A lone tryptophan sits on a loop of the target, a cytochrome c domain-containing protein from an Acidiferrobacteraceae bacterium. The same loop carries two adjacent tyrosines, and the site extends across an arginine, a proline, and a helical valine and phenylalanine. An 88-residue minibinder meets this surface mainly with its strands.

Target sequence: MLLTCFATNVQATTEAEQGFELARALCSRCHVIGDYNRMGGIGNSPSFPWMVKSLDWEERFRTFYTRRPHPVFVRVPGYPRWSDVDPYYPPFEIKPHEIELITEYAGTLR

Starting binder: MRIYGLDIEVKPDPVYLDPEEGYGILYHLKFNFQGREIVAVAIKGERKSEVFVLYNNNPILFFIVLNAKDLEEVVEGILEELEKKFSQ

The predicted pose of the binder on its target:
């Protein structure tokens, strides 16, 4: 037990760090997700800091994969794909637990 | 298919977009532009086509083509944006 708890914080901050790494790997190509890529992103993709200002931000993060364009790029186990047509680029898989971690990270930007 | 003198690989895919727009077409595109292998995705609805352009598996452009009648008009928009991107 003590070895599993020697991390100084087993809180949202620890999950937030995992969420940051997931957002960096999966979201940052299109979205600004924090200071490290504040000059990044493409087109009109909203930044994570901007998105968390809305009242419904948490629910919108938890359900992002249901809204276009995400079904083109993202596969979530248990959620049906728009189609079985294989794209010319590799889509990525994201699990429900990983969505929760990304949401925890996004909450730290409020 | 051949559009504006380019050989474009196309996979059309009818999809349900949302209750507001109903059905649209997801186009997966691949072609060579000035020596670059370009991949594009166009989510074509009746009112707007959201277009993502990728190079080396990285998204480099996201824009909207309004009221495109067909894929050819979407491709025209893509080529205009690529010309701007790689001329500037």
């Amino acid at each position: 037990m003590l070895l599993t708890c020697f991390a100084t914080n087993v809180q949202a901050t620890t999950e937030a760090e995992q969420g940051f790494e997931l957002a960096r790997a999966l979201c940052s190509r299109c979205h600004v997700i924090g200071d490290y890529n504040r000059m990044g992103g493409i087109g009109n993709s909203p930044s994570f800091p901007w998105m968390v200002k809305s009242l419904d931000w948490e629910e919108r993060f938890r359900t992002f994969y249901t809204r276009r364009p995400h079904p083109v790029f993202v596969r979530v186990p248990g959620y049906p794909r728009w189609s079985d047509v294989d794209p010319y680029y590799p889509p990525f898989e994201i699990k429900p637990h990983e969505i929760e971690l990304i949401t925890e990270y996004a909450g730290t930007l409020r | 298919m051949r559009i504006y003198g380019l050989d474009i690989e196309v996979k059309p895919d009818p999809v349900y977009l949302d209750p507001e727009e109903g059905y649209g077409i997801l186009y997966h595109l691949k072609f060579n532009f000035q020596g670059r292998e370009i991949v594009a995705v166009a989510i074509k609805g009746e009112r707007k086509s959201e277009v993502f352009v990728l190079y080396n598996n990285n998204p480099i452009l996201f824009f909207i083509v309004l009221n495109a009648k067909d894929l050819e008009e979407v491709v025209e928009g893509i080529l205009e944006e690529l010309e701007k991107k790689f001329s500037q």

Every structure and every judgment about binding here comes from computation, not from experiment. Each variant swaps residues in the working design, the best binder so far.

The first variant combines V39→M and L61→F. In strand 4, V39 rests against target Y88 and Y89, while L61 in strand 6 grazes target I42. What the pair does, in the prediction, is leave binding about as it was. Both new residues keep the old partners, so the added bulk apparently finds nothing more to grip. Neither swap is kept.

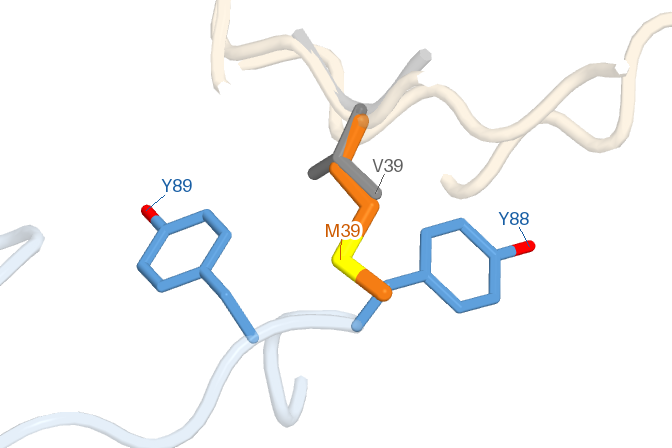
V39→M beside target Y88 and Y89, with the old side chain gray, the new one orange and target residues blue. Here and below, any dashes link polar atoms that lie close in one sampled model; the description keeps to bonds found in a majority of the models.

Next come L26→H and E50→T. L26 in strand 3 lies against target V72, and E50 in strand 5 forms a salt bridge with target R68. As modelled, the swaps seem to hurt binding. Both positions still touch their partners, but the salt bridge is gone and a polar ring now faces a valine. Either could be costly, and both are dropped.

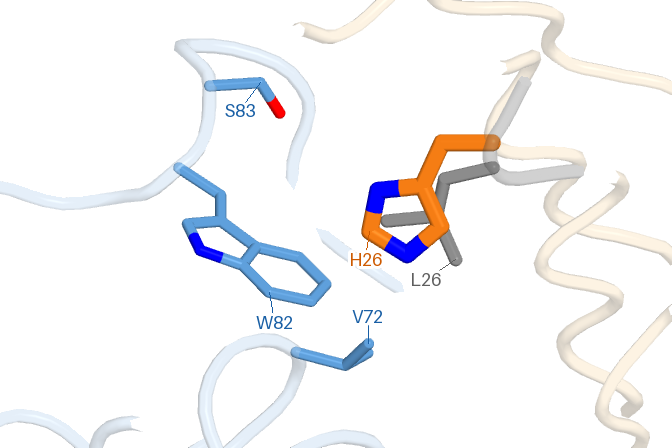
L26→H with target V72, W82 and S83.

E50→D alone shortens that same partner of target R68. Introduced into this binder, it is a neutral change for predicted binding. D50 still makes the salt bridge, suggesting that charge matters more than reach here. The working design retains E50.

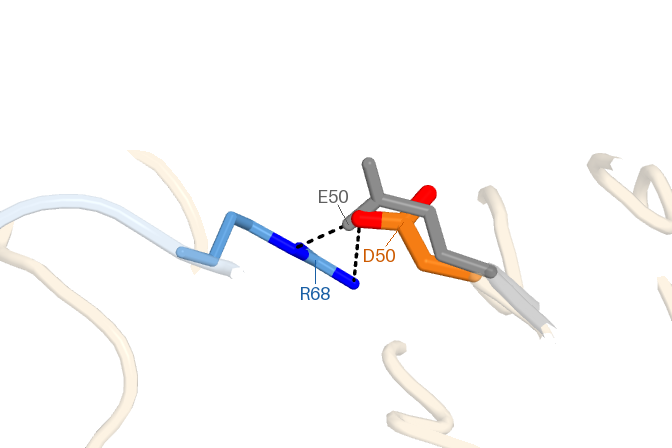
E50→D with target R68.

Another variant carries Y16→K, F52→V, V74→I and E83→D. Y16 in strand 2 brushes target W82, F52 in strand 5 meets target I42, P69 and F73, and the other two sit in helix 1, with no lasting target contact. Incorporating these swaps is expected to boost affinity. K16 makes a backbone hydrogen bond to target W82, and V52 keeps target P69 and F73. Binder V41 and F62 gain target F73 and P69 respectively, so the smaller valine may let its neighbors settle closer, though no swap is isolated. All four enter the working design.

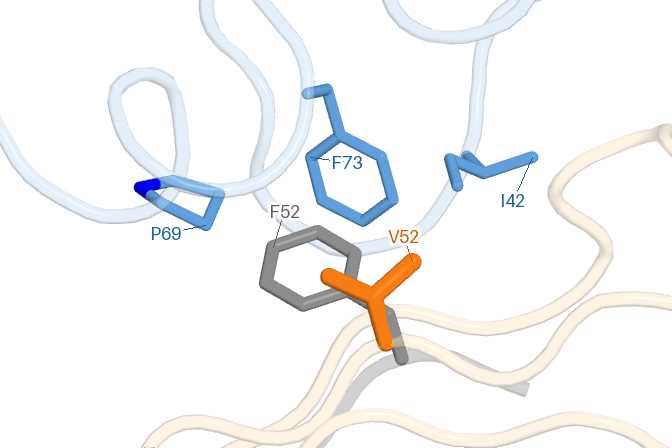
F52→V with target I42, P69 and F73.

K11→G removes a strand 2 side chain that lies along target V85 and Y88 and hydrogen bonds to the backbone of target D86. Predicted binding under this swap is impaired. Glycine holds none of these contacts, and binder D13 slips off target V85. The lysine probably contributes through both its hydrocarbon stem and its amino tip, and it stays.

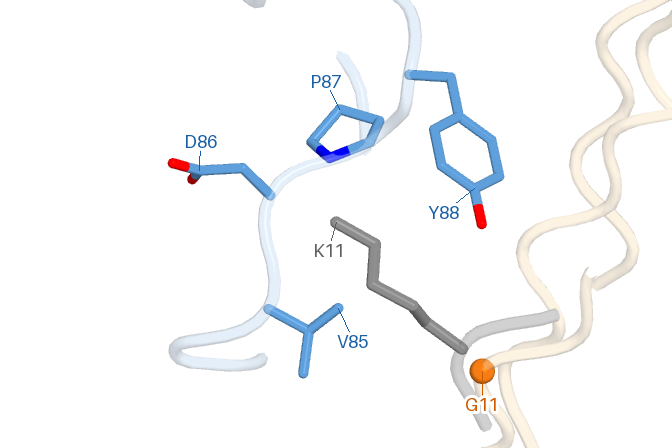
K11→G with target V85 through Y88.

E9→D, D13→A, L26→M and H28→Q alter strands 2 and 3. E9 skims target Y88, D13 hydrogen bonds to target S83 and touches V85, L26 meets target V72, and H28 covers target V85, P87 and Y88. The computed verdict is a probable impairment. D9 remains marginal, A13 loses the hydrogen bond, and M26 leaves target V72. Q28 gains a bond to the backbone of target Y88, seemingly too little compensation. The set is discarded.

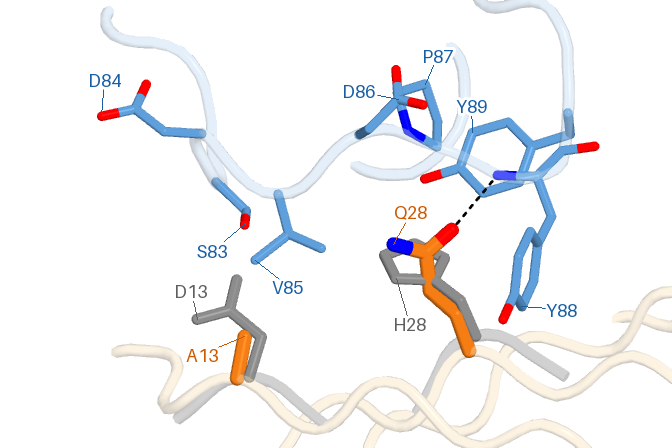
H28→Q and D13→A with target S83 through Y89.

N57→Q lengthens a loop residue that only just reaches target R29, Y89 and P90. What this does, essentially, is leave predicted binding unchanged. Q57 settles against target Y89, but this contact appears to add little, and N57 remains.

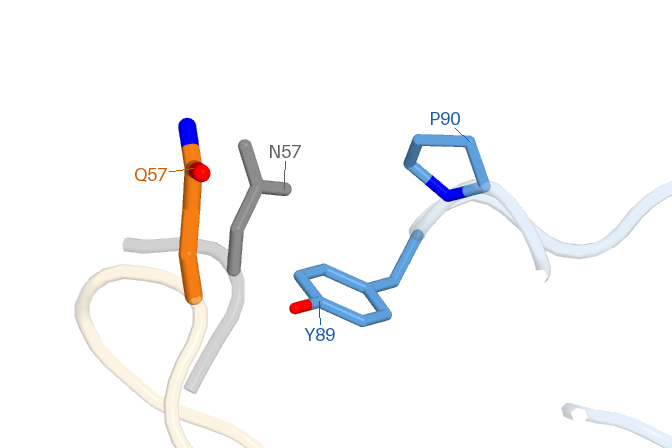
N57→Q with target Y89 and P90.

K11→Y, L17→Q, H28→D and V52→Y arrive together. K11 and H28 hold the target loop around Y88, loop residue L17 touches target R68 and W82, and V52 meets target P69 and F73. In the model, the combination seems to hurt binding badly. Y11 loses the bond to target D86, Q17 hardly reaches target W82, D28 gives up target V85, and Y52 loses target F73. Thinner nonpolar packing plausibly outweighs new hydrogen bonds to target Y88. Nothing is carried forward.

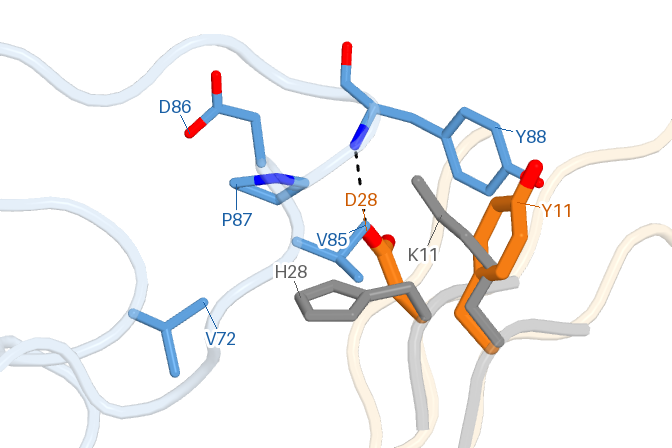
H28→D and K11→Y with target V72 and V85 through Y88.

P12→Q replaces a strand 2 proline with no stable target contact, while L61→V trims the residue grazing target I42. Introduced into the working design, the pair is a predicted improvement for binding. Q12 and V61 merely brush the target, but binder F62 now lies against target N44 and makes a backbone hydrogen bond to it. Valine favors strands and proline disrupts them, so the benefit may come through the backbone. Both swaps are adopted.

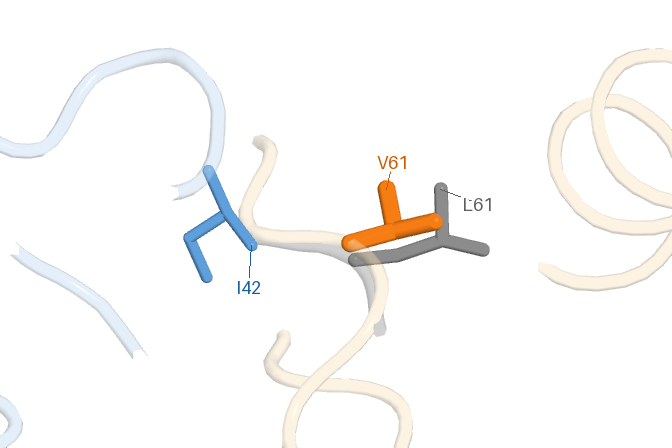
L61→V with target I42.

The next variant pairs K11→Q with I43→Q. K11 bonds to the backbone of target D86, and I43 in strand 4 nestles among target R68, P69, V72 and W82. Incorporating both is expected to reduce affinity sharply. Q11 bonds to target Y88 instead, and Q43 keeps its neighbors while adding hydrogen bonds. Burying an amide in largely nonpolar surroundings may cost more than those bonds repay, although the lost lysine could also matter. Both are rejected.

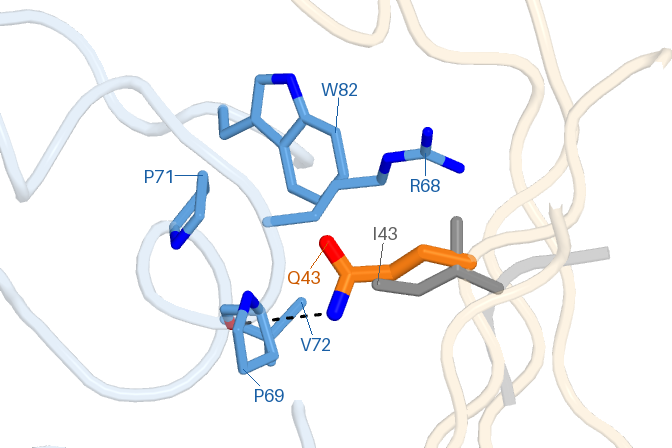
I43→Q with target R68, P69, V72 and W82.

K11→R, E21→R, L29→F and V52→L follow. K11 holds target V85, D86 and Y88, loop residue E21 forms a salt bridge with target R68, L29 in strand 3 skims target Y88, and V52 meets target P69 and F73. Modelled binding under these swaps is impaired. R11 and F29 reproduce the old contacts, but R21 puts positive charge near target R68, and L52 loses target P69. Repulsion and poorer fit are likely causes, and the working design stands.

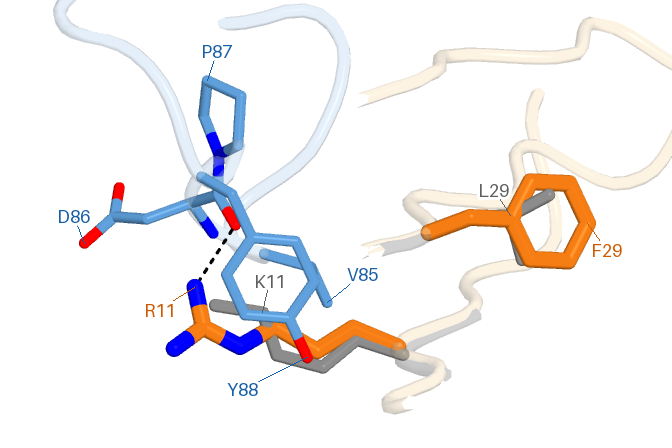
K11→R and L29→F with target V85 through Y88.

Now consider D13→T, L17→N, E21→K and F62→E. D13 bonds to target S83, L17 touches target R68 and W82, E21 pairs with target R68, and F62 in strand 6 spans target I42, N44 and P69. The forecast for this set is a probable large impairment. T13 keeps its bond, and N17 and E62 find new ones, but the salt bridge and much of the leucine and phenylalanine packing disappear. Those losses presumably dominate, and the variant is set aside.

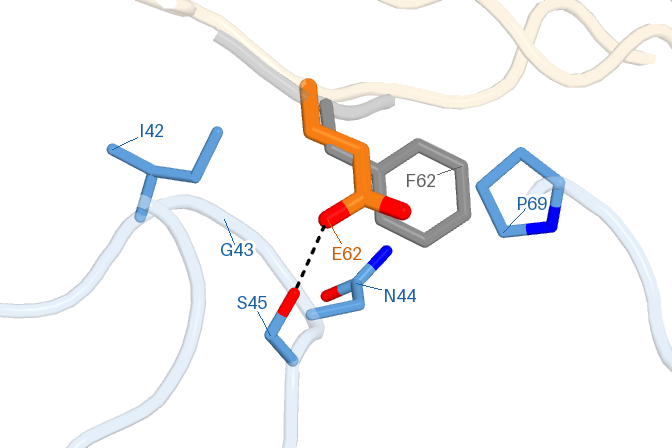
F62→E with target I42 through S45 and P69.

H28→Y changes the strand 3 ring that covers target V85, P87 and Y88. Introduced alone, it is an improvement for predicted binding. Y28 keeps those partners and adds target D86 and Y89. The larger aromatic side chain probably complements this loop of proline and tyrosine rings more fully, and it joins the working design.

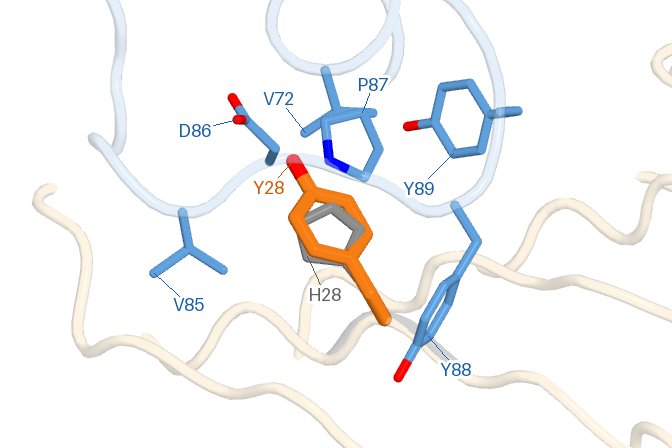
H28→Y with target V72 and V85 through Y89.

L26→F, V41→I, E50→Q and I60→F span four strands. L26 touches target V72, V41 meets target V72, F73 and Y89, E50 pairs with target R68, and I60 grazes target I42. By computation, the swaps seem to hurt binding severely. F26 adds target S83, F60 stays peripheral, and Q50 trades the salt bridge for a hydrogen bond. Binder positions 28, 39 and 41 all lose target Y89, so extra bulk may unseat that loop, compounding the lost charge. None is kept.

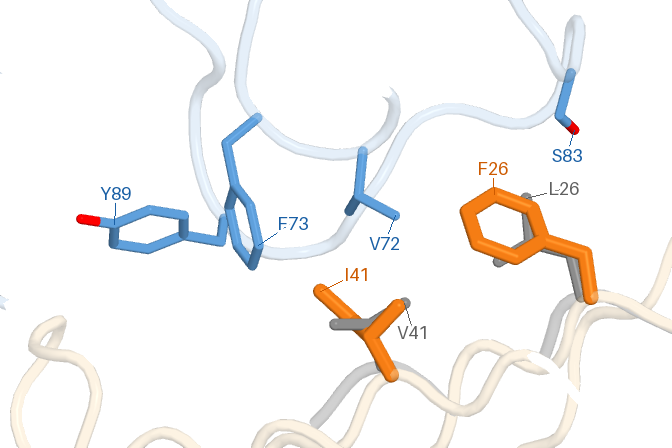
V41→I and L26→F with target V72, F73, S83 and Y89.

D13→E, L17→V, E21→K and E50→Q change the partners of target S83 and W82 and both acids paired with target R68. Introduced together, they are a predicted setback for binding. E13 and V17 keep their main contacts, but K21 disengages and Q50 merely rests against the arginine. Losing both salt bridges is the likeliest explanation, and the working design is unchanged.

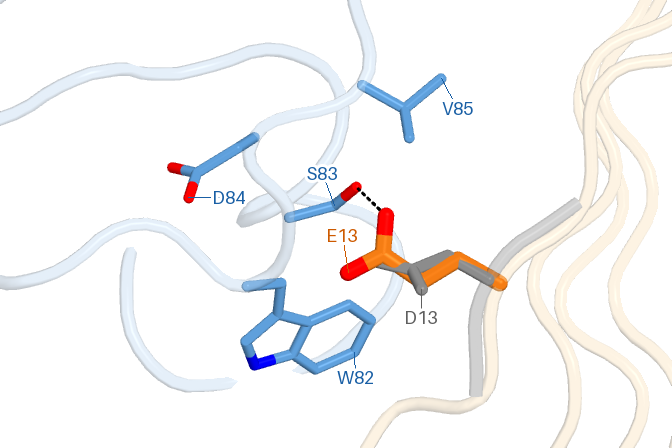
D13→E with target W82 through V85.

E21→D shortens an acid paired with target R68, and L29→R charges a position that hardly touches target Y88. Incorporating them is expected to reduce affinity greatly. The variant cannot be placed reliably on the target, so contacts cannot explain the result or separate the swaps. Both are dropped.

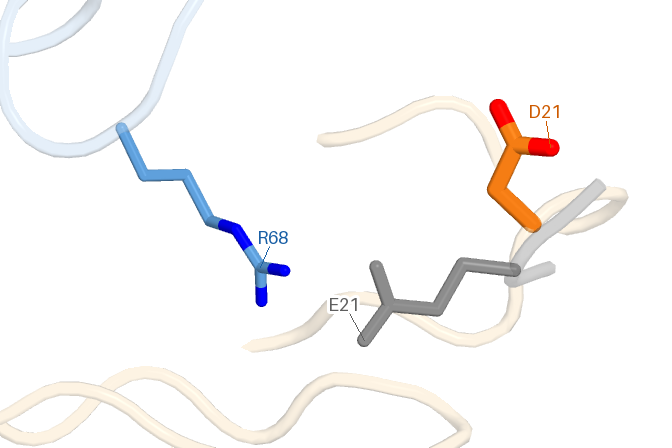
E21→D with target R68, the variant overlaid on the working design's pose.

The best design overall is therefore the one completed by H28→Y, which also carries P12→Q, Y16→K, F52→V, L61→V, V74→I and E83→D. Its predicted binding is far better than that of the start, and its interface is modelled with confidence.

Final binder: MRIYGLDIEVKQDPVKLDPEEGYGILYYLKFNFQGREIVAVAIKGERKSEVVVLYNNNPIVFFIVLNAKDLEEIVEGILEELDKKFSQ

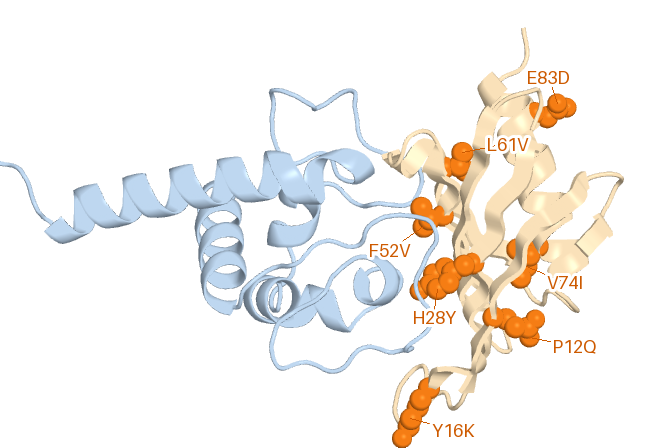
The final complex, with the target pale blue, the binder pale orange and side chains that differ from the start as orange spheres.

Against this target, the predictions favor a nonpolar strand surface edged with specific polar partners. The target loop from W82 to Y89 is best served by binder tyrosine at 28, lysine at 11, a hydrogen-bonding residue at 13, and nonpolar side chains at 15, 17 and 39. Target P69, V72 and F73 appear to suit the binder's aliphatic L26, V41, I43 and V52, with aromatic F62 alongside and strand-friendly residues at 12 and 61. Target R68 favors acids at binder positions 21 and 50, with either length tolerated at 50.

The same predictions discourage positive charge near that arginine, removal of the lysine at 11, extra bulk at 26, 41 or 52, and trading nonpolar packing for hydrogen bonds. The lessons at 11 and 28 and the tolerance at 50 rest on single swaps, while the others are inferred from contacts and from swaps made together.